# Tuning a helical minibinder against tRNA pseudouridine synthase A

The starting design is an 89-residue minibinder that rests its second and third helices against bacterial tRNA pseudouridine synthase A. All structures and binding changes described here are computational predictions, not experimental observations.

Target sequence: MNRYFIKLAYNGRNYHGWQSQQNAHSVQDELEKCLSFKLRENIKISGCGRTDTGVHAREYFAHFDSIAHFDEKTKSDFINRLNIFLPSDIVVYDLYHVKNEANARFDALSRTYKYYISRKKNPFKNDTSFYVYGNLDLDAMTKATNLLFEYSDFTSFSKLHSQTNNNLCNILEAKWIDSDSMLVFEITANRFLRNMVRAITGTLLEVGQGKLSLDGFKNVIEARNRERAGFSVPAHALFLEKVIYPDDLFHY

Starting binder: HVSPAAVREAKRYLRRNEREIDRAERLARRGERSDNERIRNKGAQLLSLVKYLFYLIRAHVTNLSPDPARELIRRLRRQARDLIEEIRR

Co-folded model of the target and the binder:
């Protein structure tokens, strides 16, 4: 049995997230079906994390086990065959032979999300950005964003249906990038809770709109109570941007 | 194209940091086994931070990364030192 990491991207618009669920069409379902058919095996795949319904991934990793062996030519041919079979909203970029113990979820060092806020109405970007009209105090939003580094318990920004034993996350990077009428929230952590980035972004927008003070934002985090966070921003503007693994995982 | 001199310098820098990273990782894992919940949480935070910091240092060394990467590395080093102090208390 050989373990492989598979690197992919997907537009999440037509999926109920990454994770396979009963009575819901997921990205995992499509990829497992394709791999099982092309390899003539019953392939089970395990992803680097859950993504909400409608959330996109520019870079995603999953692992699976197979008896198949690839050299550079047969790998390239296999990836081409996968991409011909897969729906147009899923693409496979690469395949890596890894140690049998390697785990796409637990070995990830970090995940980076980007959330796209359009500051001008644009009918050609509606599917991948969230239009927000009106003034936003970006300085206040930046100050509030910097408060995230002082905490590890992000219960206030979670859906309480998580299977995890705790709500602790290490925020490694967080910033706002303002360019070309697009305001982008970029956040990197070792892990995220369900809905967390969308809830944080929504609450930071309330700070930018003057509806929530810096002290108010601090109180939201410290309350450890989802009731006090702002609305969760729409999923269609959220992208899993990057997942980082130790270098030696891919140089086995 | 990377010069042989740059490769040698990169390797020396990485070796210096590996020992410090290894020490911090061991402390973090010890913290994760503590009977005290606060110390367990700080251990977990340090472990995650140290692994990410090691990745950044390797990426900086191999790609000769620009000044923003150095500033991030400095901030994360300060954060790691603070966590180490809290675990030792």
């Amino acid at each position: 049995m050989n373990r492989y990491f598979i690197k992919l991207a997907y537009n999440g618009r037509n999926y109920h997230g990454w994770q396979s669920q009963q009575n819901a069409h997921s990205v995992q379902d499509e990829l497992e079906k394709c791999l099982s058919f092309k390899l003539r095996e019953n392939i089970k795949i395990s992803g680097c994390g859950r993504t909400d319904t409608g959330v996109h991934a520019r870079e995603y990793f999953a692992h699976f086990d197979s008896i198949a062996h690839f050299d550079e030519k047969t790998k390239s041919d296999f990836i081409n065959r996968l991409n011909i079979f897969l729906p147009s909203d899923i693409v496979v970029y690469d395949l890596y032979h890894v140690k049998n113990e390697a785990n796409a979820r637990f070995d990830a060092l970090s995940r980076t999300y980007k959330y796209y806020i359009s500051r001008k109405k644009n009918p050609f970007k509606n599917d991948t950005s969230f239009y927000v009209y009106g003034n936003l105090d970006l300085d206040a939003m930046t100050k509030a964003t910097n408060l995230l580094f002082e905490y590890s318990d992000f219960t206030s920004f979670s859906k309480l249906h998580s299977q995890t034993n705790n709500n602790l996350c290490n925020i490694l990077e967080a910033k706002w990038i303002d360019s070309d009428s697009m305001l982008v929230f970029e956040i990197t952590a070792n892990r995220f809770l369900r809905n967390m980035v969308r809830a944080i972004t929504g609450t930071l927008l309330e700070v930018g709109q003057g509806k929530l003070s810096l002290d108010g934002f601090k109180n939201v985090i410290e309350a450890r109570n989802r009731e006090r966070a702002g609305f969760s921003v729409p999923a269609h503007a959220l992208f899993l941007e990057k997942v980082i693994y130790p270098d030696d995982l891919f140089h086995y | 194209h990377v010069s042989p001199a740059a490769v040698r310098e990169a390797k020396r820098y990485l070796r210096r940091n590996e020992r410090e990273i290894d020490r911090a990782e061991r402390l973090a894992r010890r913290g994760e086994r503590s009977d005290n919940e606060r110390i367990r949480n700080k251990g977990a935070q340090l472990l995650s931070l140290v692994k990410y910091l090691f990745y950044l240092i390797r990426a900086h060394v191999t790609n000769l990364s620009p000044d923003p990467a150095r500033e991030l590395i400095r901030r994360l080093r300060r954060q790691a030192r603070d966590l180490i102090e809290e675990i030792r208390r």

On binder helix 2, Asn41, Gln45 and Ser48 meet target loop residues Ser152, Leu168, Asn170 and Asn190. Further along, Lys51, Tyr52 and Tyr55 lie on the target's strands, and Arg58 pairs with target Asp247. Helix 3 brings Leu72 and Arg75 to target Phe149, Leu172 and Glu173. Every substitution below is on the binder.

## 1. Arg75→Met

Arg75 rests on target Phe149 and hydrogen-bonds to the Leu172 backbone. With methionine here, predicted binding is down against the starting design.

Met75 only grazes Leu172. Its side chain cannot donate that hydrogen bond, which, with the lost packing, probably explains the drop.

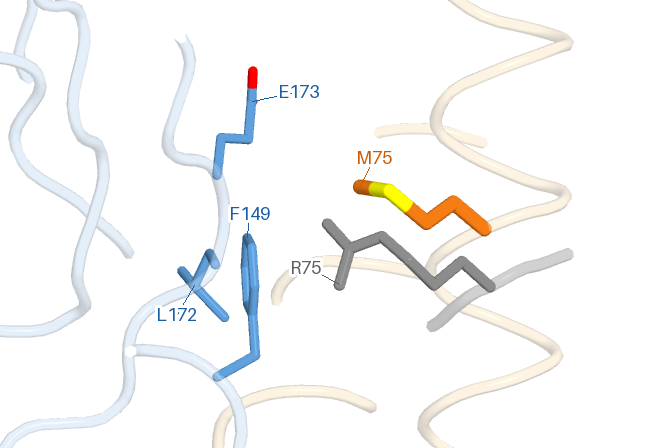
Arg75→Met near target Phe149, Leu172 and Glu173, with the old side chain gray, the new one orange and target residues blue. Each close-up shows one of several predicted models, with close polar atoms joined by dashes; a bond that most other predictions lack is treated as absent in the text.

## 2. Gln45→Leu + Leu72→Arg

Gln45 touches target Ser152 and makes a backbone hydrogen bond with Asn170, while Leu72 lies against target Glu173. The pair is predicted to improve binding greatly, and this candidate becomes the current lead.

Leu45 settles onto target Leu168, Cys169 and Asn170, and both Arg72 and Arg75 form salt bridges with Glu173, which loses its hydrogen bond to binder Tyr52. Nonpolar loop packing and charge pairing plausibly both help.

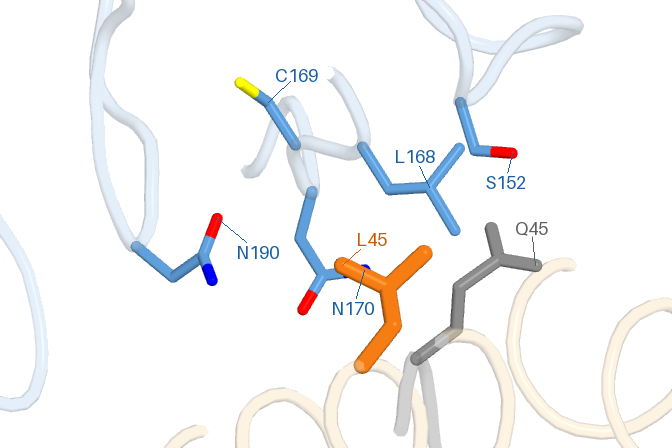
Gln45→Leu beside target Ser152, Leu168, Cys169, Asn170 and Asn190.

## 3. Arg72→Leu + Arg75→Gln

Both arginines pair with target Glu173, and Arg75 also contacts Phe149 and the Leu172 backbone. Placed in the current lead, these substitutions shift predicted binding unfavorably.

Leu72 still touches Glu173 and Gln75 still touches Phe149, but the salt bridges and the hydrogen bond disappear. Leaving the glutamate without a positive partner is the likely cost.

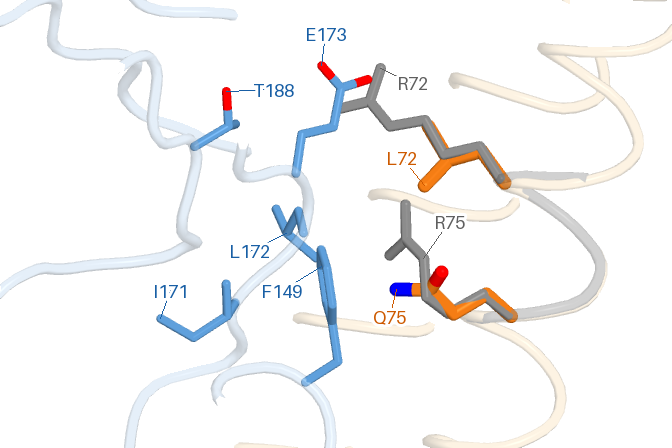
Arg72→Leu + Arg75→Gln near target Phe149, Leu172 and Glu173.

## 4. Asn41→Asp + Arg75→Gln

In the current lead, Asn41 touches target Asn166, and Arg75 spans Phe149, Leu172 and Glu173. This variant is modelled as affinity-neutral and is not kept.

Asp41 skims target Asn166 and Leu168, and Gln75 retains only Phe149. Comparison with candidate 3 suggests that Arg75 is dispensable while Arg72 remains.

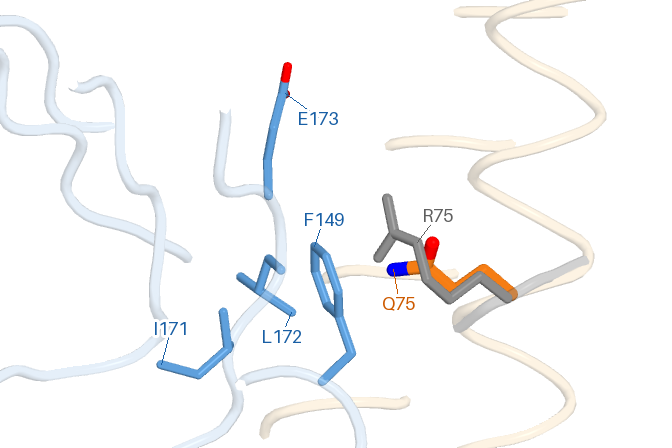
Arg75→Gln beside target Phe149, Ile171, Leu172 and Glu173.

## 5. Ala5→Glu + Leu45→Gln

Ala5, on helix 1, has no lasting target contact, whereas Leu45 covers target Leu168, Cys169 and Asn170. There is reason to expect much weaker binding from this pair.

Gln45 hydrogen-bonds to Ser152 and Asn170 but loses Cys169. Since Glu5 also stays off the target, position 45 is the likelier cause: those polar bonds apparently cannot replace leucine's packing.

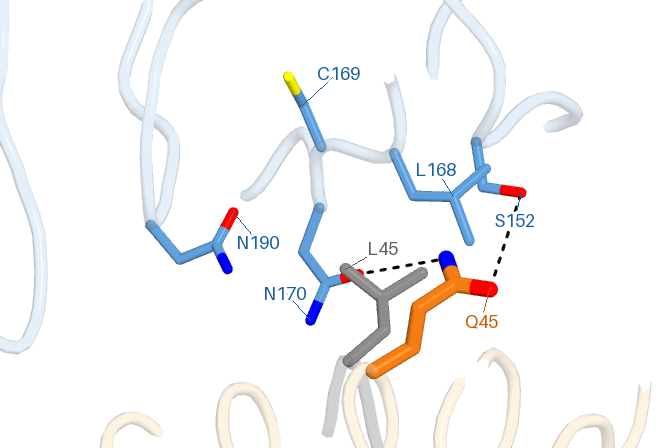
Leu45→Gln among target Ser152, Leu168, Cys169 and Asn170.

## 6. Glu71→Arg

Glu71, on helix 3, does not engage the target. With arginine there, the binder is predicted to bind just like the current lead, which stays unchanged.

Arg71 finds no stable partner either, which probably explains why reversing the charge does so little here.

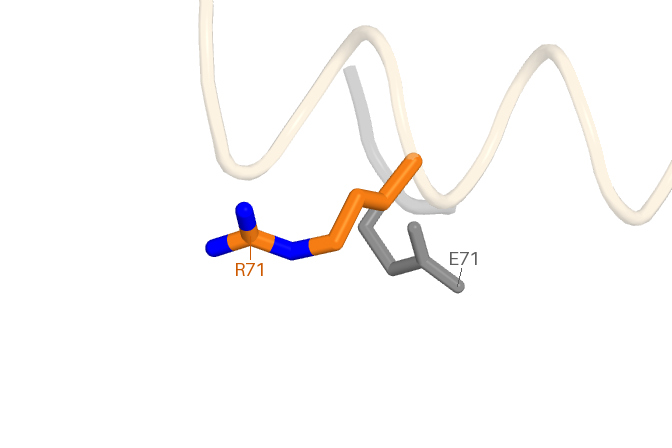
Glu71→Arg, with no target residue close enough to draw.

## 7. Lys51→Trp + Gln79→Trp

Lys51 brushes target Leu109, and Gln79, on helix 3, hydrogen-bonds to the backbone of target Ile171. With both tryptophans, computed binding is far below the current lead's.

No reliable bound arrangement emerges, so new contacts cannot be read. Crowding at position 79 is plausible, but neither substitution is tested alone.

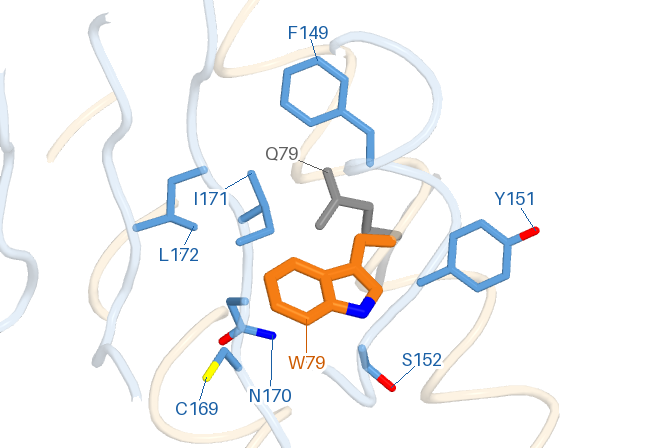
Gln79→Trp overlaid on the earlier pose, near target Phe149, Tyr151, Asn170 and Ile171.

## 8. Tyr52→Arg + Leu83→Ala

Tyr52 lies across target Leu109, Ser110 and Leu172, while Leu83, on helix 3, just reaches Asn170. These substitutions are predicted to impair binding severely.

The binder's placement becomes uncertain. A charge replacing an aromatic ring between target leucines could be responsible, although shortening Leu83 may contribute.

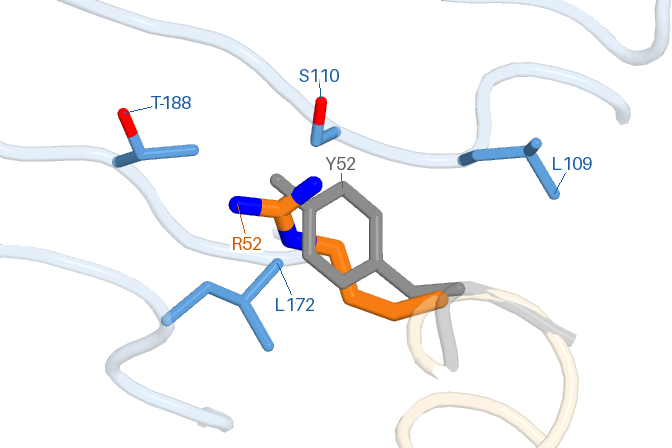
Tyr52→Arg overlaid on the earlier pose, near target Leu109, Ser110, Leu172 and Thr188.

## 9. Val50→Ala + Arg75→Gln

Val50, on helix 2, makes no persistent target contact, and Arg75 meets target Phe149, Leu172 and Glu173. Introduced into the current lead, the pair leaves predicted binding where it was and is set aside.

Neither new residue holds onto the target, again suggesting that Arg72 covers for Arg75.

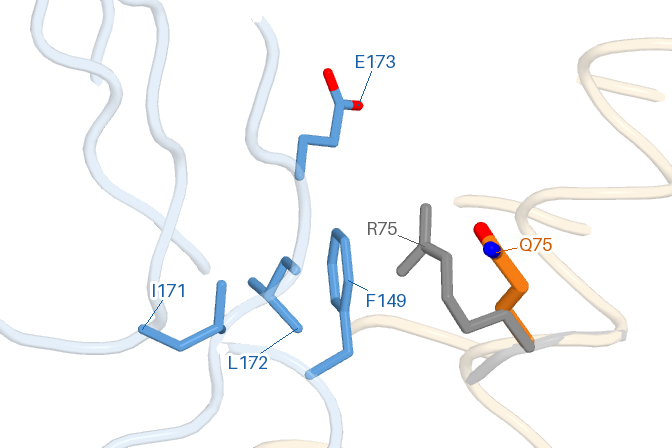
Arg75→Gln with target Phe149, Ile171, Leu172 and Glu173.

## 10. Lys51→Phe

Lys51 makes only glancing contact with target Leu109. Phenylalanine is an affinity-neutral change in the model, so lysine stays.

The ring also merely brushes Leu109, probably burying too little surface to matter.

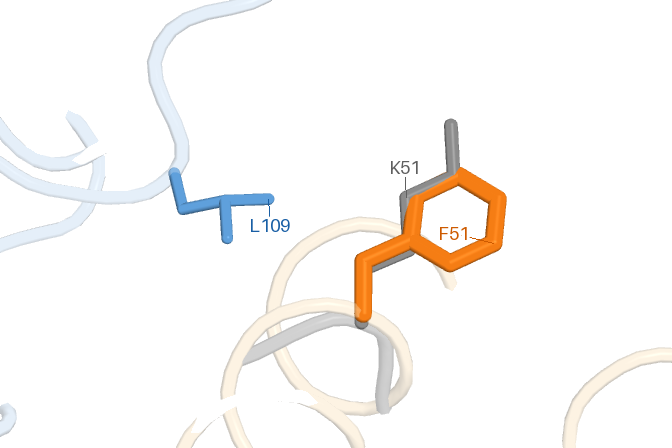
Lys51→Phe beside target Leu109.

## 11. Lys51→Glu + Arg75→Lys

Lys51 sits at the edge of target Leu109, while Arg75 touches Phe149 and bonds to Leu172 and Glu173. Expect this combination to make binding weaker.

Glu51 stays marginal, and Lys75 keeps only Phe149. The contacts do not explain the drop well, since candidates 4 and 9 tolerate similar losses. Added negative charge may be unwelcome at a site containing target Glu173 and Asp247.

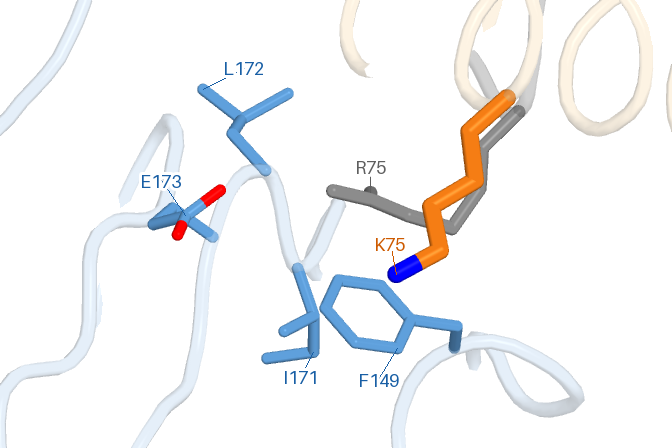
Arg75→Lys near target Phe149, Ile171, Leu172 and Glu173.

## 12. Leu49→Gln

Leu49, on helix 2, leans on target Asn170. With glutamine, the binder is predicted to bind more tightly, and this candidate becomes the current lead.

Gln49 only lightly touches Asn170 and Leu172, but binder Gln79 gains a hydrogen bond to Asn170. Meanwhile Arg75 loses its polar bonds and Tyr52 leaves target Ser110. A polar neighbor may suit Asn170 better, though these mixed changes do not settle the reason.

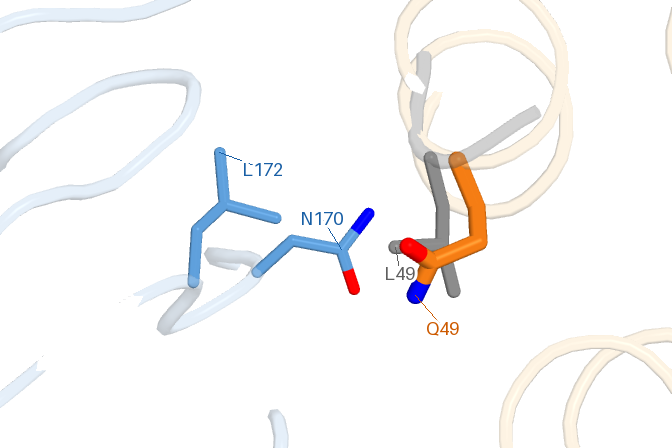
Leu49→Gln beside target Asn170 and Leu172.

## 13. Leu45→Tyr + Arg75→Ala

Leu45 now nestles among target Ser152, Leu168, Cys169 and Asn170, and Arg75 touches only Phe149. With these substitutions, predicted binding is sharply down against the current lead.

The model gives no trustworthy docking. Tyrosine may be too bulky for the loop, but the alanine's effect cannot be separated out.

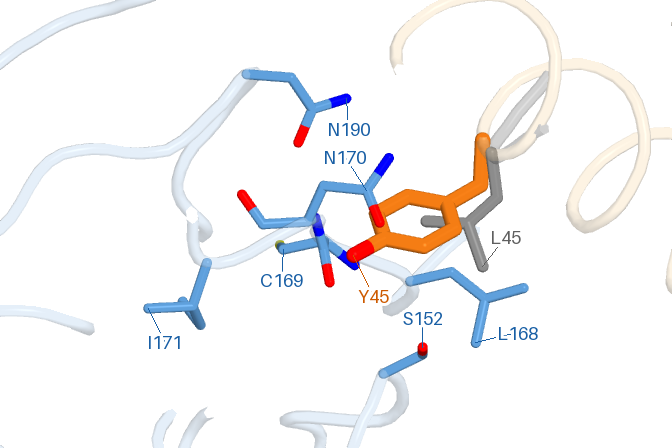
Leu45→Tyr overlaid on the earlier pose, near target Ser152, Leu168, Cys169 and Asn170.

## 14. Glu71→Arg + Arg75→Met

Glu71 still has no target partner, and Arg75 rests on target Phe149. Together the substitutions are predicted to improve binding, and both are kept.

Arg71 now lies against Phe149 and forms a salt bridge with Glu173, while Met75 makes only faint contacts. Binder Gln49 gains a hydrogen bond to Asn170, and Arg72 packs against Leu172. Neither substitution helps alone in earlier backgrounds, so Arg71 may be taking over a role that Arg75 vacates.

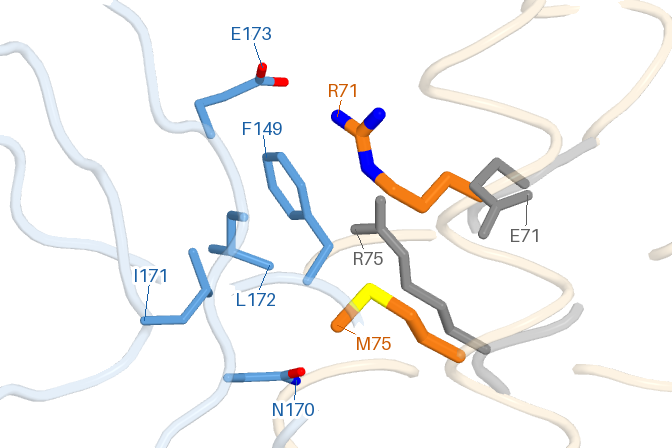
Glu71→Arg + Arg75→Met near target Phe149, Asn170, Ile171, Leu172 and Glu173.

## What this target wants

Candidate 14 is the best overall, with predicted binding far better than the start. It carries Gln45→Leu + Leu49→Gln + Glu71→Arg + Leu72→Arg + Arg75→Met.

Final binder: HVSPAAVREAKRYLRRNEREIDRAERLARRGERSDNERIRNKGALLLSQVKYLFYLIRAHVTNLSPDPARRRIRMLRRQARDLIEEIRR

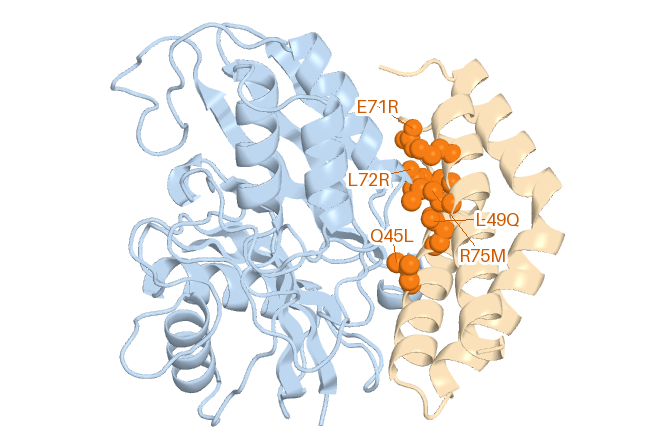
The final complex, with the target pale blue, the binder pale orange and side chains that differ from the start as orange spheres.

On binder helix 2, the predictions favor a medium-sized nonpolar residue, leucine, at position 45 against target Leu168 and Cys169. Around target Asn170 they favor hydrogen-bonding side chains: binder Ser48, Gln49 and, from helix 3, Gln79. Binder Tyr52 and Tyr55 cover target Leu172, Leu109 and Ile244, although Tyr55, like Ser48, is never varied.

On helix 3, they favor arginines that pair with target Glu173 and reach Phe149 and the Leu172 backbone, best supplied here from positions 71 and 72. An aromatic ring at binder position 51 shows no predicted benefit.

The warnings come from paired substitutions, so they are less certain. The predictions argue against leaving target Glu173 without a positive partner and, on the binder, against glutamine or tyrosine at 45, an acid at 51, arginine at 52 and a bulky ring at 79.